# Reshaping an antibody interface with a SPOR domain-containing protein

The target was a SPOR domain-containing protein from Comamonadaceae, possibly one domain of it: MTSNANNHSIAIGKYLVSPFSRQLADGQYAASVSIRSGRGSASTDRVMRFKGSFFSENAAHLYAREQGLVWVSESRQPAASRMSLAC

The starting binder was an antibody Fv: VH: DVKLVESGGGLVKPGGSLKLSCAASGFTISSYYMSWVRQTPEKRLEWVAIIFKLSGQKYYSDSVKGRFTISRDNAKNTLYLQMSSLKSEDTAMYYCTRIDLEPLEDKIKIYWGQGTSVTVSS VL: DIQMTQSPASLSASVGETVTITCRASGNANDDVAWYQQKQGKSPQLLVYNADSLADGVPSRFSGSGSGTQYSLKINSLQPEDFGSYYCQHFLLDRSTFGGGTKLEIK

Modelled complex:
């Protein structure tokens, strides 16, 4: 199955946030995001798969990108002080 | 404290226009998914529109697409619904909502205002 | 769009009884179903999301269940504060639809 990433990827500092979507059997879309950091053999890749569906592929990509950006923002803070960015 | 206060409702004739406001306090409006939901006199609930937090991308129900515009003014911390070409079926209580989607905890929270009433009548 | 057919439209029950409200989706809803309570004169409040996850602060006597096209909200040991209207919703962030509602009255 072909990935629909890279139209909405964004680099922030050492992180590359790449949203993905996958069309479900009923025509709705699931969303996930890849957050890669580092270079070469020292790179890491975190993948988050989101529960819930989207009517459009564009909404799935934008949601995934936005949640990836939230994760990057929170990763620059100590875990004990991490607050929902929704606040 | 999260608070949403809608205003701008009233009586308007078919074909007219009206702009609703939702003043937000306790949070920065551009950091959240914001939506409008309406409740008809028959007590049916209908989703109207949403604006995405970072991108500002907008989505509309088919019943209002092309006639209504959701927008926000980040400096005033206010969400808007510009309504045009109003029809009698647009008569409803209009609620502003904030939708929190917390992917790390897989939780949804929804905050509602008290609503503002719109009546479309000759 | 997925239409949500909610039943019953009204329901009378006594304090202490267990009631169940159902919603049928016109197609597979993928557990993207939420339930709301609306008390007289108030805005709706989220009870359940993702078909079976209880929202924060909601008493454990409420529960959601279902999959595919059939979903239910169950209220165990009905309390006086539970009367009001209940709505199901097919919830996609960029598009949603509500059921017609169920008015729950105390017998």
């Amino acid at each position: 199955m072909t990935s629909n990433a890279n139209n909405h990827s964004i680099a922030i500092g050492k992180y590359l946030v790449s949203p993905f979507s996958r069309q479900l059997a009923d025509g709705q879309y699931a969303a996930s995001v890849s957050i890669r950091s580092g270079r070469g053999s020292a790179s890491t890749d975190r993948v988050m798969r989101f529960k819930g569906s989207f009517f459009s592929e564009n909404a799935a990509h934008l949601y995934a990108r936005e949640q990836g950006l939230v994760w990057v923002s929170e990763s620059r803070q100590p875990a004990a002080s991490r607050m929902s960015l929704a606040c | 404290d999260v608070k949403l206060v809608e205003s701008g409702g009233g009586l308007v004739k078919p074909g007219g226009s009206l702009k609703l406001s939702c003043a937000a306090s306790g949070f920065t409006i551009s950091s959240y998914y914001m939506s409008w939901v309406r409740q008809t006199p028959e007590k049916r609930l209908e989703w109207v529109a949403i604006i995405f937090k970072l991108s500002g991308q907008k989505y509309y129900s088919d019943s209002v697409k092309g006639r209504f515009t959701i927008s926000r003014d980040n400096a005033k911390n206010t969400l808007y619904l510009q309504m045009s070409s109003l029809k009698s079926e647009d008569t409803a209580m209009y609620y502003c909502t904030r939708i929190d989607l917390e992917p790390l905890e897989d939780k949804i929270k929804i905050y509602w205002g008290q609503g503002t009433s719109v009546t479309v009548s000759s | 769009d997925i239409q949500m057919t909610q039943s019953p439209a009204s329901l009378s029950a006594s304090v202490g009884e267990t009631v169940t409200i159902t919603c049928r989706a016109s197609g597979n809803a993928n557990d993207d179903v939420a339930w709301y309570q609306q008390k007289q004169g108030k805005s709706p409040q989220l009870l359940v999301y993702n078909a079976d996850s209880l929202a924060d602060g909601v008493p454990s006597r409420f529960s959601g269940s279902g999959s595919g096209t059939q979903y239910s909200l169950k209220i165990n040991s009905l309390q006086p504060e539970d009367f009001g209207s209940y709505y199901c919703q097919h919830f996609l962030l960029d598009r949603s639809t509500f059921g017609g509602g169920t008015k729950l009255e105390i017998k």

Binder residues carry H: or L: for the heavy or light chain, and unprefixed residues belong to the target. Numbering runs sequentially along each chain. All structures and binding outcomes here were predicted by computation, and none was measured.

The site centered on a target loop, K51 to S56, and the helix after it. The light chain met the loop, where aromatic F54 and F55 lay among serines and accessible backbone groups. The heavy chain covered the helix, contacting A59, L62 and Y63 as well as polar N58, E66 and Q67. Each round began from the best design so far, the parent sequence, and was compared with it.

## Round 1: L:L93I and L:D94N

Combining L:L93I with L:D94N was expected to reduce affinity sharply. In the parent's CDR-L3, L:L93 rested against F54 and Y63, while L:D94 hydrogen-bonded to the backbone of F55 and S56 and to the S56 side chain. The variant could not be placed confidently on the target. Although both replacements preserved size, the leucine's shape or the aspartate's charge may have mattered.

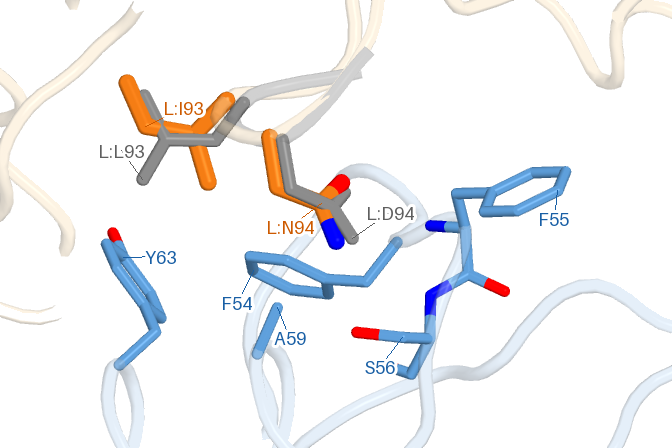
L:D94N and L:L93I overlaid on the parent's pose near F54, F55, S56 and Y63, with old side chains gray, new ones orange and target residues blue. In every panel, a dashed line is a polar contact in that particular model; a bond that most other predictions lack is treated as absent in the text.

## Round 2: H:Y32L and H:K53P

The H:Y32L and H:K53P variant outperformed the start in silico and became the parent sequence. H:Y32 had bonded to the backbone of A86 and C87, whereas leucine made no lasting contact. Proline lay against E66, as lysine had. Elsewhere, H:L104 reached M48, while H:L54 left L69 and H:S55 lost its backbone bond to E66. Proline may have stiffened CDR-H2 usefully, but the contacts offered no clear explanation.

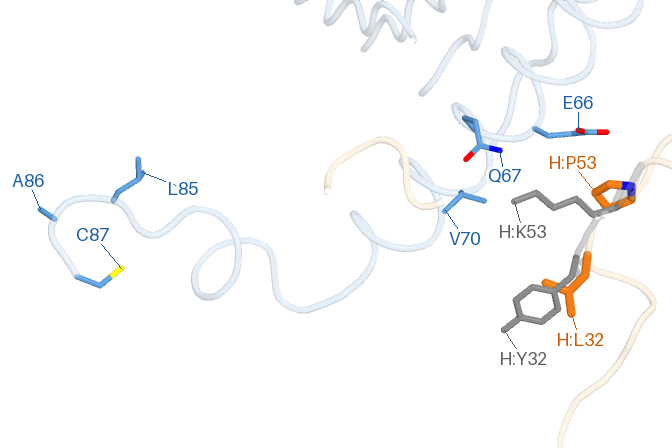
H:K53P and H:Y32L shown with E66, Q67, A86 and C87.

## Round 3: L:N30Y, L:D94M and L:R95F

Together, L:N30Y, L:D94M and L:R95F were expected to hurt badly. The original residues had supplied a hydrogen bond to D26, the bonds to F55 and S56, and packing against F55, respectively. No reliable pose emerged for the variant. Bulky, more hydrophobic side chains probably could not stand in for those polar interactions.

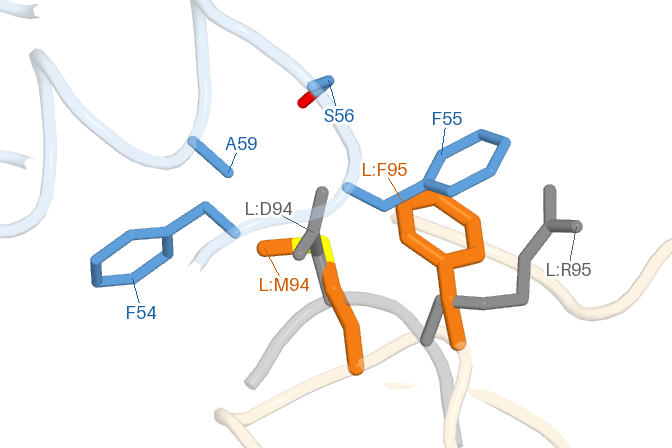
L:D94M and L:R95F superimposed on the parent's pose beside F54, F55, S56 and A59.

## Round 4: H:S55G and L:D94F

With H:S55G and L:D94F, the design greatly underperformed in silico. H:S55 had touched L62, and L:D94 had held the end of the target loop, but the variant's binding mode was uncertain. A phenyl ring cannot reproduce a carboxylate's hydrogen bonds, a plausible cause, although glycine could also have loosened CDR-H2.

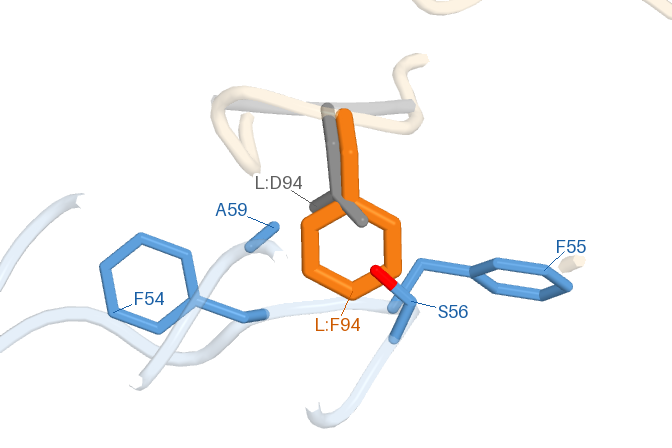
L:D94F laid onto the parent's pose among F54, F55, S56 and A59.

## Round 5: H:Y33F, H:P53A and L:D32N

The replacements H:Y33F, H:P53A and L:D32N were expected to reduce affinity substantially. Phenylalanine kept the contact with Y63 but, lacking a hydroxyl, lost the hydrogen bond to E66. L:N32 still bonded to the S53 side chain, though no longer to its backbone. H:A53, H:L54 and H:S55 all gained backbone bonds to E66. These apparently did not make up for the lost bonds or the proline's rigidity.

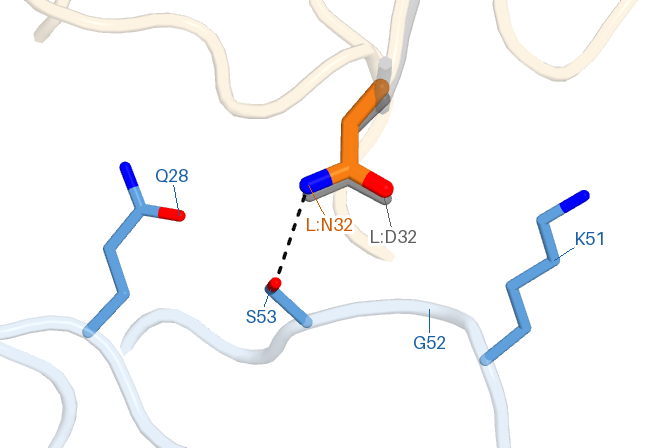
L:D32N beside target residues Q28, K51, G52 and S53.

## Round 6: H:L101I and L:N28Q

Pairing H:L101I with L:N28Q was expected to enhance affinity, and both were carried forward. Isoleucine sat against Y63 just as leucine had. The longer glutamine settled against D26, which asparagine had only grazed. Meanwhile, H:P103 lost contact with F50 and H:L104 with M48. Either a better fit at Y63 or the extra reach toward D26 could have accounted for the gain.

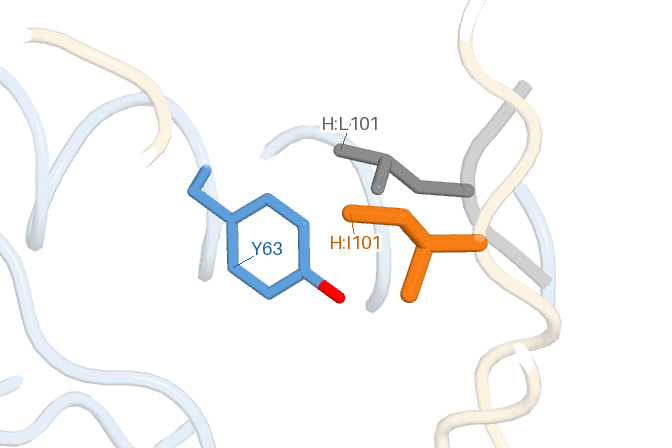
H:L101I next to Y63.

## Round 7: L:D32N and L:L92S

L:D32N with L:L92S was expected to leave affinity about unchanged, so the parent sequence stayed. L:L92 had touched target Q28, S53, F54 and F55. Serine kept the F55 contact and bonded to the S53 backbone, while L:N32 gave up its own bond to that backbone and leaned on G52. Elsewhere, L:I2 and L:H90 reached F55, H:Q57 bonded to N58, and L:N30 lost a bond to target Q28. Gains and losses seemed to cancel.

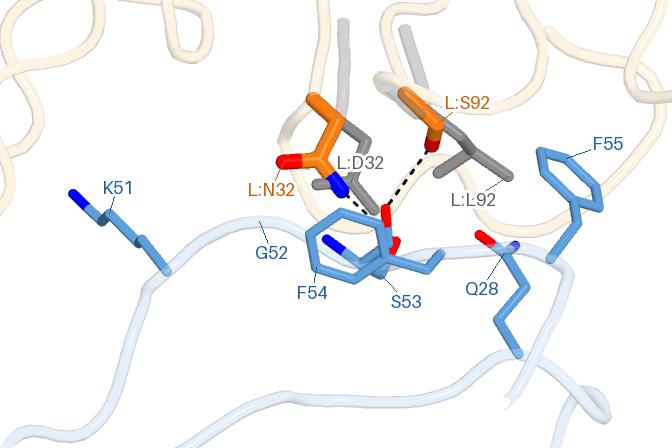
L:L92S and L:D32N with target Q28 and the loop from K51 to F55.

## Round 8: H:L104F and L:D94F

Introducing H:L104F and L:D94F was expected to hurt severely. H:L104 had only brushed M48 and W71, whereas L:D94 had been tucked against F54, F55 and A59 with its hydrogen bonds intact. The variant had no dependable placement. Losing the aspartate was again the likelier cause, though the other ring could have contributed.

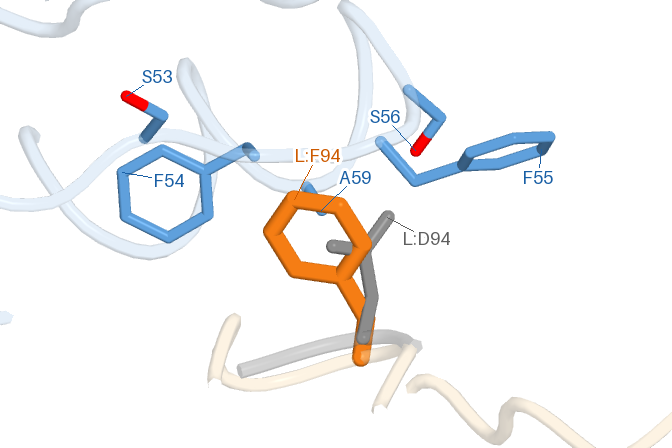
L:D94F overlaid on the parent's pose near S53, F54, F55, S56 and A59.

## Round 9: H:S55Y, H:P103F and L:L93E

The combination of H:S55Y, H:P103F and L:L93E underperformed in silico by a wide margin. The parent residues had contacted L62, Q67, and the pair F54 and Y63, respectively, and no convincing complex was predicted after the changes. Burying glutamate against aromatic rings would be costly, and the new rings may have crowded the helix.

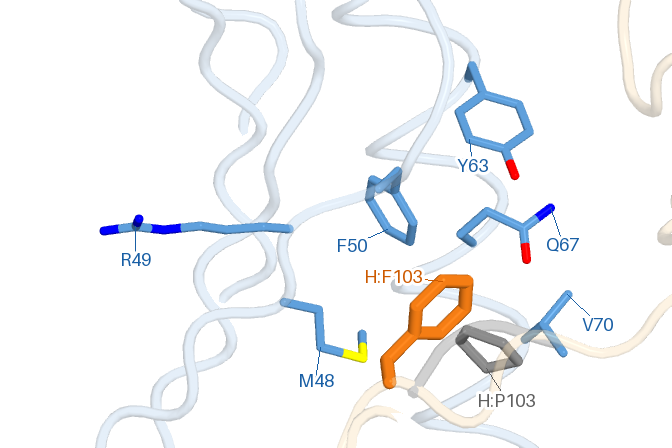
H:P103F amid M48, F50, Y63 and Q67.

## Round 10: H:D106Y and L:L92R

H:D106Y and L:L92R were expected to reduce affinity markedly. Tyrosine stayed against K51 and bonded to its backbone. Arginine bonded to target Q28 and S53 but dropped the F54 contact, and L:D94 lost its bond to the S56 side chain. Despite the new hydrogen bonds, arginine may have disturbed CDR-L3, or K51 may have missed its acidic neighbor.

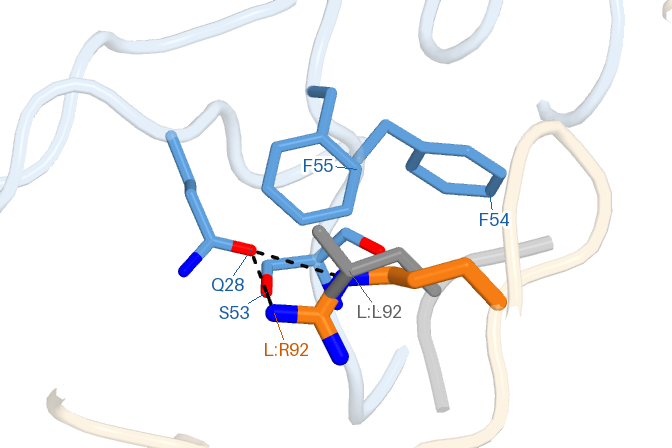
L:L92R with target residues Q28, S53, F54 and F55.

## Round 11: H:P53K and H:Y59I

The reversion H:P53K, joined by H:Y59I, was expected to hurt considerably. Lysine kept the E66 contact and added a bond to Q67. Isoleucine, however, scarcely reached A59, whereas tyrosine had packed there and bonded to N58 and the A59 backbone. L:D32 also lost part of its hold on S53. Losing tyrosine's reach and hydroxyl was a plausible cause, inseparable here from losing the proline.

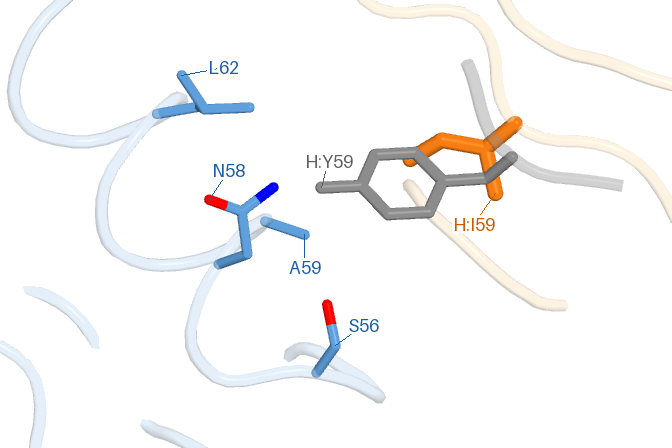
H:Y59I near S56, N58, A59 and L62.

## Round 12: H:E102K, L:D32N and L:L92S

The variant with H:E102K, L:D32N and L:L92S outperformed the parent sequence in silico and replaced it. As in round 7, serine took over bonding to the S53 backbone and asparagine met G52. In CDR-H3, H:P103 regained F50 and H:L104 regained M48, while H:D106 stopped packing against K51.

Only H:E102K distinguished this design from round 7's, so it made the difference in this background. Neither glutamate nor lysine touched the target consistently, suggesting an indirect effect through loop shape or overall charge.

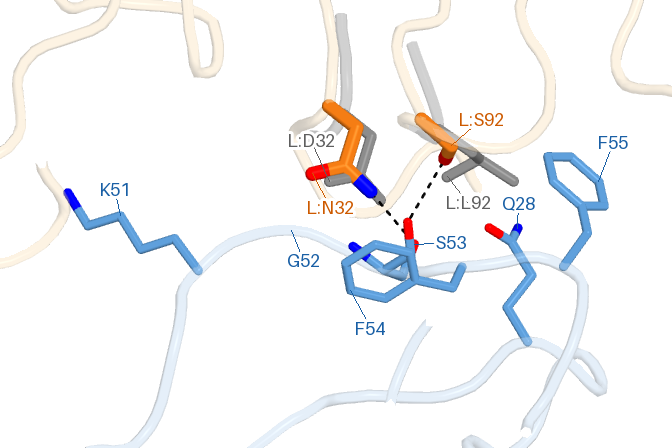
L:L92S and L:D32N facing target Q28, G52, S53 and F55.

## Round 13: H:S55K and H:P103H

H:S55K plus H:P103H was expected to reduce affinity. Serine had skimmed L62 and E66, whereas lysine brought a positive charge close to R65. Histidine retained proline's contact with F50 but not Q67. H:L104 shifted from M48 to W71, and H:Q57 lost its bond to N58. Charge repulsion and altered CDR-H3 packing may both have contributed.

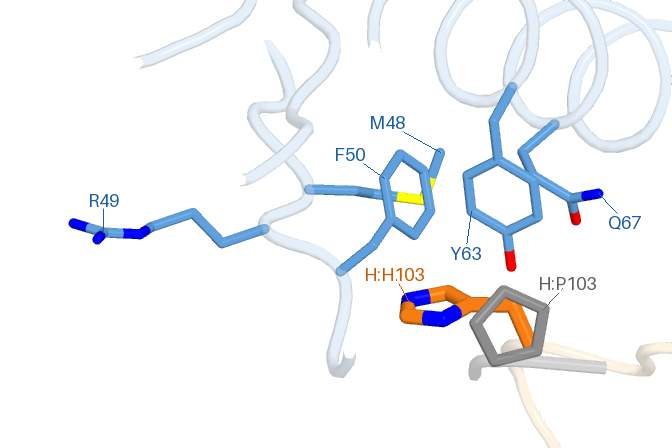
H:P103H shown with M48, F50, Y63 and Q67.

## Round 14: L:Q28N and L:D94F

Restoring asparagine through L:Q28N alongside L:D94F gave a design that heavily underperformed in silico. L:Q28 had been making only glancing contact with target D26 and Q28, while L:D94 still held F55 and S56. The variant's pose was unresolved. Since earlier designs had docked with L:N28, suspicion fell mainly on the phenylalanine.

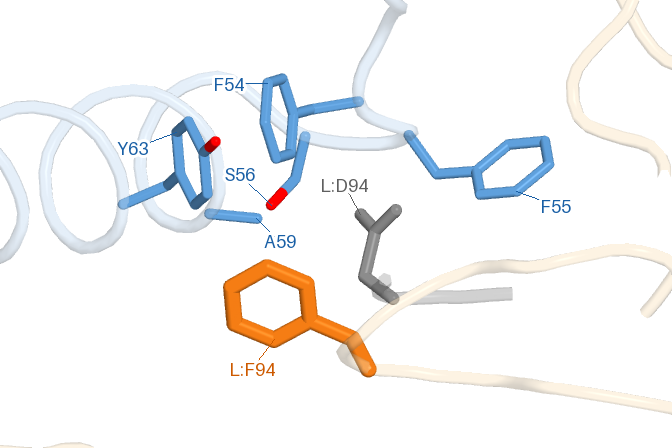
L:D94F beside F54, F55, S56, A59 and Y63.

## Round 15: H:S55R, H:P103D and L:N30A

The set H:S55R, H:P103D and L:N30A was expected to hurt greatly. Arginine, like lysine before it, approached R65. Aspartate stayed against F50 and bonded to Y63 but left Q67, and alanine removed the bond to D26. H:Y33 also lost its hold on E66, and H:Q57 its bond to N58. Repulsion and lost polar contacts probably added up.

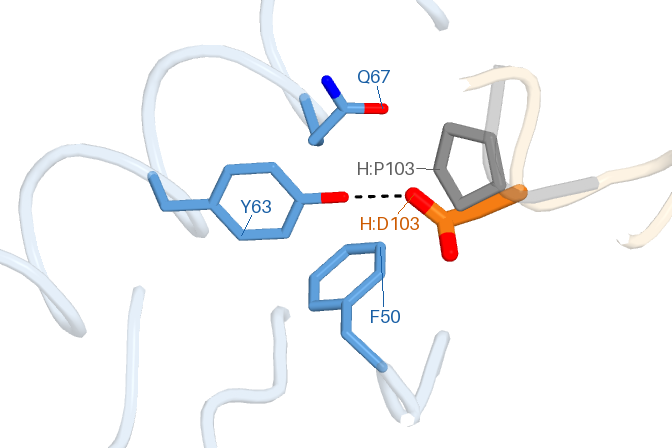
H:P103D near F50, Y63 and Q67.

## The resulting design

The best design came from round 12 and far outperformed the start in silico, with a confidently predicted interface. It carried H:Y32L, H:K53P, H:L101I, H:E102K, L:N28Q, L:D32N and L:L92S.

Its sequence was: VH: DVKLVESGGGLVKPGGSLKLSCAASGFTISSLYMSWVRQTPEKRLEWVAIIFPLSGQKYYSDSVKGRFTISRDNAKNTLYLQMSSLKSEDTAMYYCTRIDIKPLEDKIKIYWGQGTSVTVSS VL: DIQMTQSPASLSASVGETVTITCRASGQANDNVAWYQQKQGKSPQLLVYNADSLADGVPSRFSGSGSGTQYSLKINSLQPEDFGSYYCQHFSLDRSTFGGGTKLEIK

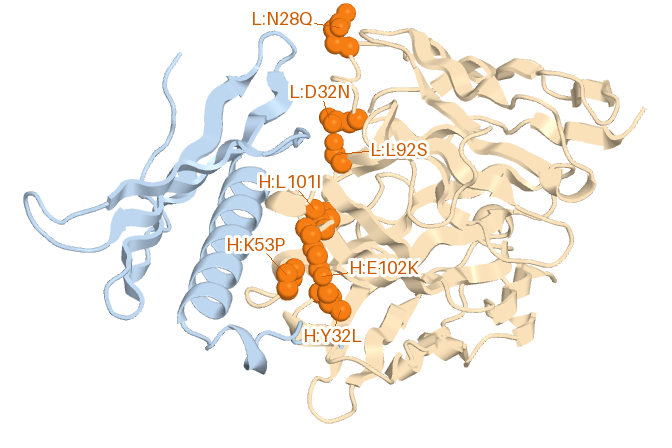
The whole final complex, with the target pale blue, the binder pale orange and side chains that differ from the start as orange spheres.

## What this target wants from a binder

At the target loop, the predictions favored small polar side chains backed by hydrophobic packing. L:D94 appeared central: every variant replacing it lost a reliable pose, although it was never changed alone. L:L93 covered F54 and Y63, L:N30 bonded to D26, and L:N32 with L:S92 offered a workable way to hold S53.

Along the helix, they favored tyrosines at H:33 and H:59, able both to pack and to hydrogen-bond, with nonpolar H:F52, H:P53, H:I101 and H:P103 alongside. H:D106 formed a salt bridge with K51, and lysine was preferred to glutamate at H:102 despite making no steady contact.

With the caveat that these replacements came in groups, the predictions argued against positive charge at H:55 near R65, arginine at L:92, and charged or aromatic substitutes for H:P103. Most consistently, they disfavored giving up the aspartate at L:94.